Mutating a nanobody against an iron-only hydrogenase system regulator

The binder covers one face of a helix and a neighboring strand on its target, an iron-only hydrogenase system regulator from an unclassified Anaerotignum (possibly one domain of it). The binder is a 125-residue nanobody that reaches this surface mainly through CDR3, with help from CDR1. Every structure and binding outcome here is a computer prediction, and none is measured in an assay.

Target sequence: MSQAAIISVILKNPQESQSAFNAIVSEYHSTIQGRMGIPYKKGTIALISLIIVAQIDTINEFVGKVRNIENVVVNANIAEDNIN

Starting nanobody: EVQLLESGGGLVQPGGSLRLSCAASGRASLIYLMGWFRQAPGKGREFVATINWDSGSTYYGDSVKGRFTISRDNSKNTAYLQMNSLRAEDTAVYYCAATFVNLPRVSNPELYPYWGQGTQVTVSS

Numbering runs sequentially along each chain rather than by an antibody scheme. Mutations are always in the binder, and each design is compared with the parent sequence, the best one so far.

Q: In CDR3, T99 hydrogen-bonds to the target's N60, and P113 rests on target D57 and N60. Are T99->V and P113->F predicted to give the target a stronger partner?

A: No, a much weaker one is predicted, with no reliable bound structure. Valine lacks threonine's hydroxyl, and phenylalanine is bulkier than proline. Either could upset the fit around target N60.

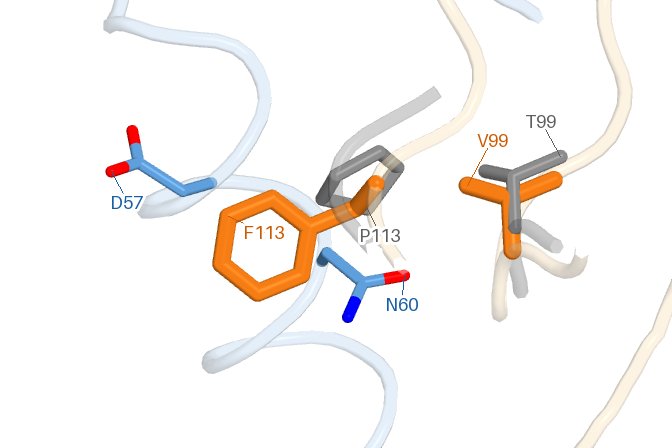
T99->V and P113->F beside target D57 and N60, with old side chains gray, new ones orange and target residues blue. Here and below, any dashes link polar atoms that lie close in one sampled model; the text goes by what most predictions agree on, which may be fewer bonds.

Q: Y32 in CDR1 has no consistent contact with the target. With Y32->I, does the modelled binder become less sticky?

A: Yes, it is predicted to be less sticky. I32 reaches the target's R67, while binder N102 trades its hydrogen bond to target N77 for one to the backbone of target A76. The tyrosine may help position CDR3, outweighing the new contact.

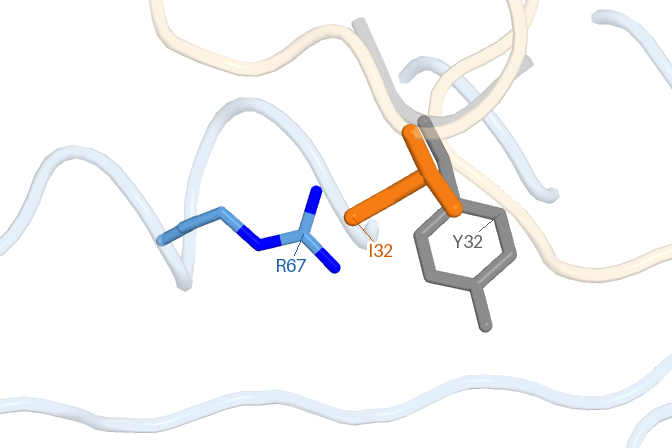
Y32->I near target R67.

Q: In CDR3, F100 lies against target N60 and G64, and its backbone hydrogen-bonds to target N60 and R67. L111 touches target Q3, and Y114 touches target N60. If we introduce F100->W, L111->F and Y114->R, should we expect improvement?

A: No, expect a steep decline. The complex cannot be modelled with confidence. Two larger side chains and a new charge arrive together, so the cause cannot be singled out.

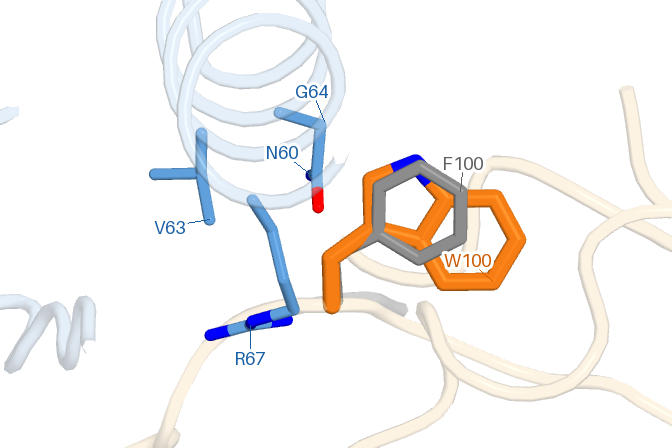
F100->W with target N60, V63, G64 and R67.

Q: L111 sits against the target's Q3. Is L111->W alone an improvement on the parent sequence?

A: No, it is predicted to be a large step backward, leaving no dependable binding pose. Tryptophan's double ring is probably too big for this spot.

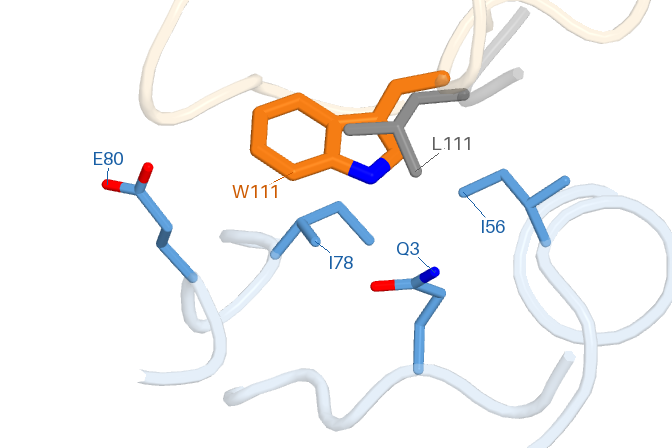
L111->W with target Q3, I56, I78 and E80.

Q: L30 in CDR1 contacts target G64 and R67, with a backbone hydrogen bond to the latter. Is L30->Y predicted to be affinity-maturing?

A: Yes, predicted affinity rises. Y30 keeps those contacts and also touches and hydrogen-bonds to target N68, although binder F100 loses its backbone bond to target R67. A side chain with a polar tip likely suits this polar end of the helix. This design becomes the parent sequence.

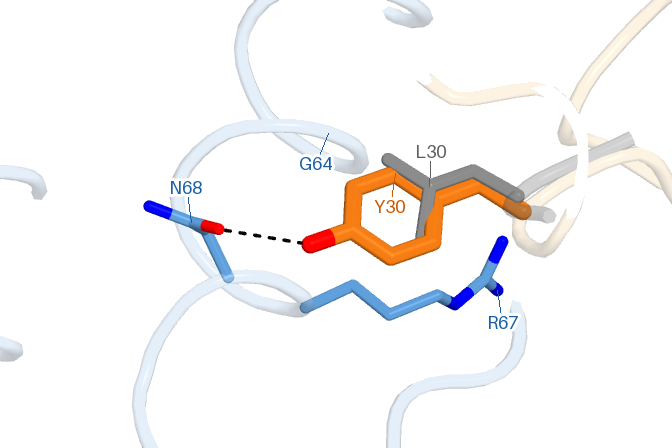
L30->Y with target G64, R67 and N68.

Q: F100 covers target N60 and G64 and bonds to the former through its backbone, while P113 meets target D57 and N60. Is weaker binding predicted for F100->N with P113->L?

A: Yes, far weaker binding is predicted, and no trustworthy pose emerges. Asparagine gives up a hydrophobic surface, and leucine frees a backbone that proline restrains. Either may be responsible.

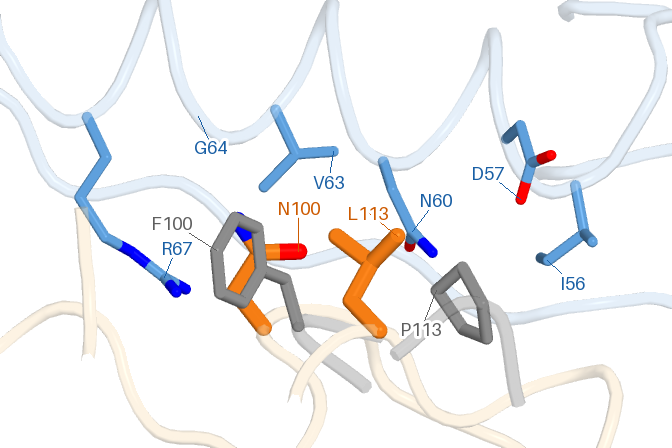
F100->N and P113->L with target D57, N60, G64 and R67.

Q: S29 in CDR1 makes no lasting target contact. Is S29->L expected to give the target a stronger partner?

A: No, the predicted partner is much weaker. L29 also stays off the target, and binder L103 loses its contact with target I78. The contacts do little to explain so large a drop, though an altered loop shape is possible.

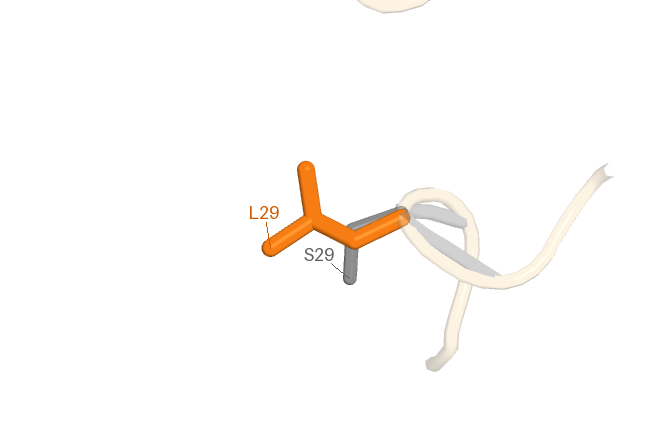
S29->L, with no target residue close enough to draw.

Q: R27 in CDR1 only grazes target G64, K65 and N68, and P113 rests on target D57 and N60. With R27->Y and P113->E, does the modelled binder become less sticky?

A: Yes, far less sticky by prediction, with no convincing bound arrangement. Glutamate would put a negative charge near target D57, a plausible cause, but the tyrosine's share is unknown.

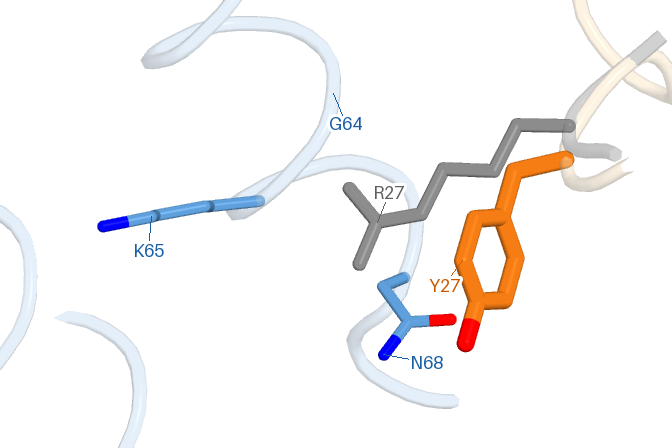
R27->Y laid onto the parent's pose, with target G64, K65 and N68.

Q: Y30 contacts target G64, R67 and N68, hydrogen-bonding to the last two. R105 in CDR3 forms a salt bridge with target D81. Should we expect Y30->E and R105->Y to improve the binder?

A: No, expect a sharp decline. The model finds no secure placement for the binder. Tyrosine cannot form the salt bridge, and glutamate lacks the ring that lay along the helix, so both may contribute.

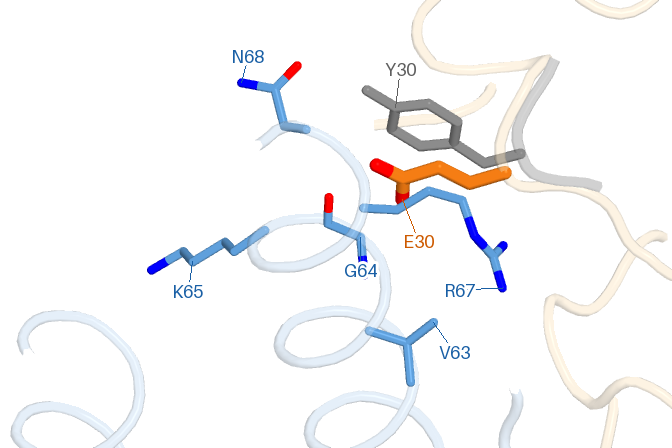
Y30->E laid onto the parent's pose, with target G64, R67 and N68.

Q: Y30 spans target G64, R67 and N68, W53 in CDR2 has no regular target contact, and L103 in CDR3 touches target I78. Is the design with Y30->S, W53->R and L103->I an improvement?

A: Yes, a predicted improvement. S30 keeps the contact and backbone bond with target R67, I103 stays on target I78, and R53 remains off the interface. Binder R27 now settles against target G64 and K65, and F100 regains its backbone bond to target R67. The small serine may give its neighbors room, though no mutation can be credited alone. All three enter the parent sequence.

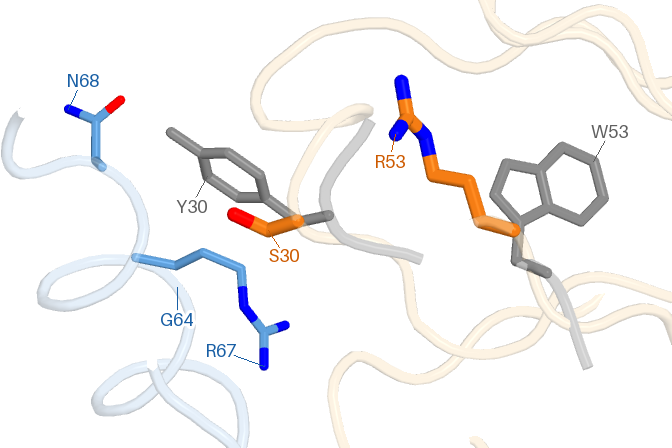
Y30->S and W53->R, with target G64, R67 and N68.

Q: V101 in CDR3 nestles among target V63, A76 and I78, and R105 pairs with target D81. Is V101->I with R105->M expected to be affinity-maturing?

A: No, predicted affinity erodes badly. I101 touches target I56, I59 and N60 as well, but M105 has no stable contact. Binder I103 leaves target I78, L111 leaves target Q3, and N108 loses a hydrogen bond to target D81. The missing salt bridge, or extra bulk at 101, may displace this stretch of CDR3.

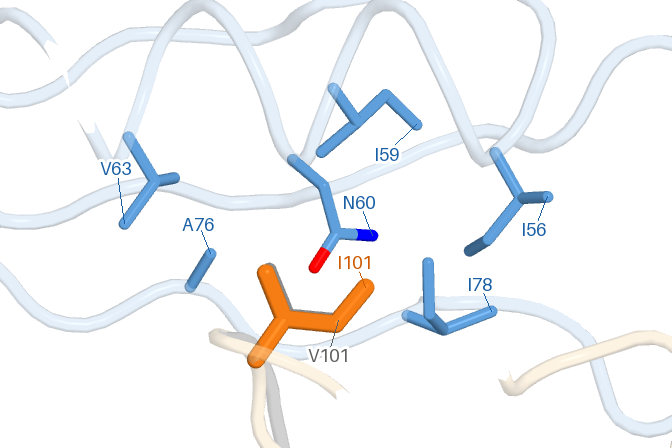
V101->I among target I56, I59, N60, V63, A76 and I78.

Q: S30 touches target R67 and bonds to it through its backbone, while I103 leans on target I78. Is weaker binding predicted after restoring the leucines with S30->L and I103->L?

A: Yes, much weaker binding is predicted. L30 adds contact with target G64, but binder R27 loses its hold on target G64 and K65, and L103 only brushes target I78. This suggests that W53->R alone does not account for the earlier gain.

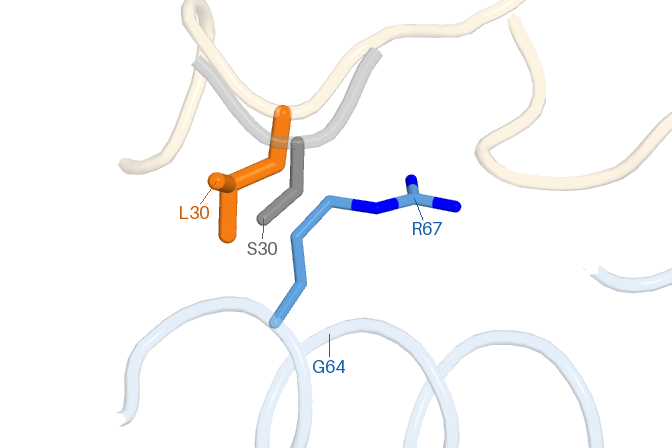
S30->L with target G64 and R67.

Q: I103 contacts target I78, and L111 contacts target Q3. Are I103->P and L111->Q predicted to give the target a stronger partner?

A: No, a roughly equivalent one is predicted. Q111 hydrogen-bonds to target Q3, while P103 hardly reaches target I78. Binder V101 slips off target V63, and P113 off target D57. The new bond may offset the lost packing. The parent sequence stays.

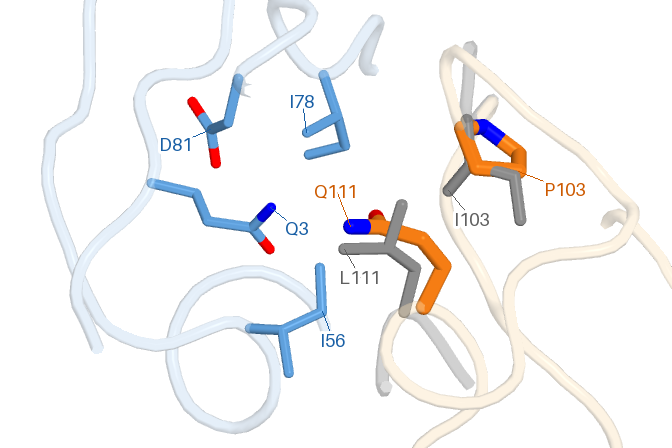
L111->Q and I103->P with target Q3, I56, I78 and D81.

Q: R27 lies against target G64 and K65. F100 covers target N60 and G64, with backbone bonds to target N60 and R67. With R27->W and F100->L, does the modelled binder become less sticky?

A: No, it is predicted to become stickier. W27 extends across target E61, G64 and K65, while L100 keeps both backbone bonds and the contact with target N60. A flat ring probably suits the helix surface that glycine leaves open, and it removes a positive charge beside target K65. The two effects are not separated, and both mutations join the parent sequence.

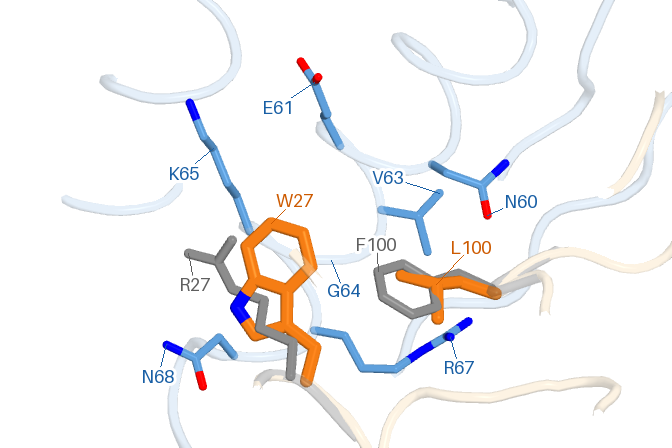
R27->W and F100->L with target N60, E61, G64, K65 and R67.

Q: P113 sits on target D57 and N60. If we introduce only P113->Y, should we expect improvement?

A: No, expect a large decline. Y113 touches the same residues, but binder W27 loses target E61 and V101 loses target N60. Proline's compact, rigid ring likely helps seat the binder, which fits the poor predictions for every design that replaces it.

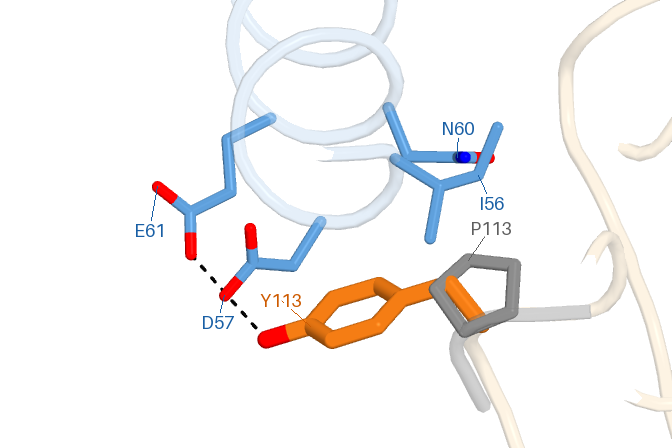
P113->Y with target I56, D57, N60 and E61.

Q: W27 covers target E61, G64 and K65, S30 holds target R67, and R105 pairs with target D81. Is the design with W27->R, S30->L and R105->H an improvement?

A: No, it is a major step backward in predicted binding. R27 merely skims the helix, L30 touches target G64 and R67, and H105 hydrogen-bonds to target E80 in place of the salt bridge. Losing both the ring and the charge pair probably hurts, though the effects are entangled.

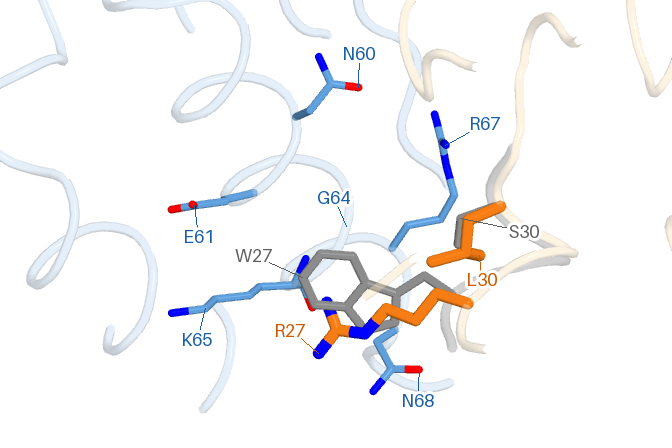
W27->R and S30->L with target E61, G64, K65, R67 and N68.

Q: L100 touches target N60 and makes backbone bonds to target N60 and R67. Is L100->I predicted to be affinity-maturing?

A: No, predicted affinity falls steeply. I100 keeps those contacts and adds target V63, and binder P113 gains target I56, but S30 stops packing against target R67. The contacts explain little of the drop. Isoleucine branches nearer the backbone than leucine or phenylalanine, which may strain the loop.

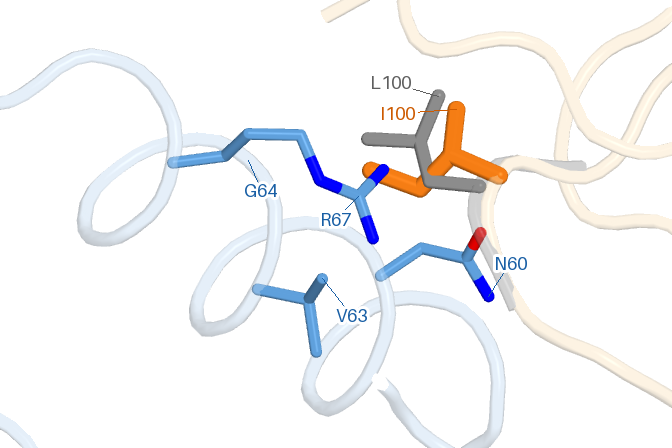
L100->I with target N60, V63, G64 and R67.

The best design overall carries R27->W, L30->S, W53->R, F100->L and L103->I. It is predicted to bind far better than the starting nanobody, and its interface is modelled with confidence.

Final sequence: EVQLLESGGGLVQPGGSLRLSCAASGWASSIYLMGWFRQAPGKGREFVATINRDSGSTYYGDSVKGRFTISRDNSKNTAYLQMNSLRAEDTAVYYCAATLVNIPRVSNPELYPYWGQGTQVTVSS

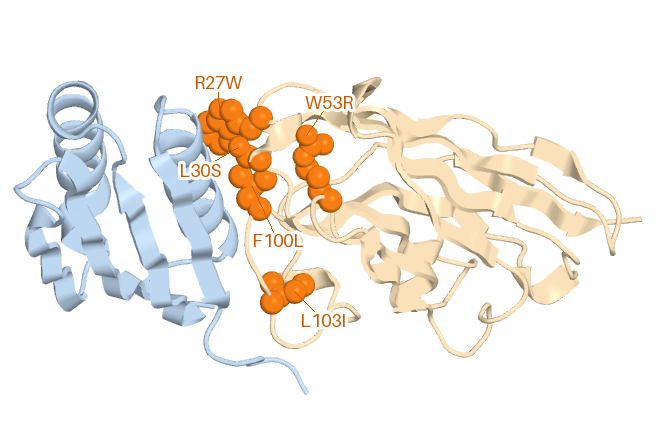
The final complex, with the target pale blue, the binder pale orange and side chains that differ from the start as orange spheres.

Along the target's helix, the predictions favor a broad aromatic side chain at binder position 27, over target E61, G64 and K65. They favor serine or tyrosine over leucine at 30, whose backbone bonds to target R67. Target N60 is a hub, met by binder T99, L100, V101, P113 and Y114. Leucine or phenylalanine suits 100, and proline suits 113.

Along the strand, the favored designs keep the small hydrophobic V101 among target V63, A76 and I78, and N102 pairing backbone to backbone with target A76 and I78. This positions I103 and P104 on target I78, followed by the positive R105 opposite target D81. Position 111 accepts leucine or, apparently, glutamine against target Q3.

The predictions argue against tryptophan at 111, isoleucine at 100 or 32, leucine at 29, and replacing P113. Designs lacking R105 also fare poorly, although each carries other mutations. Added contacts alone are a poor guide, because several designs gain them and still lose predicted affinity.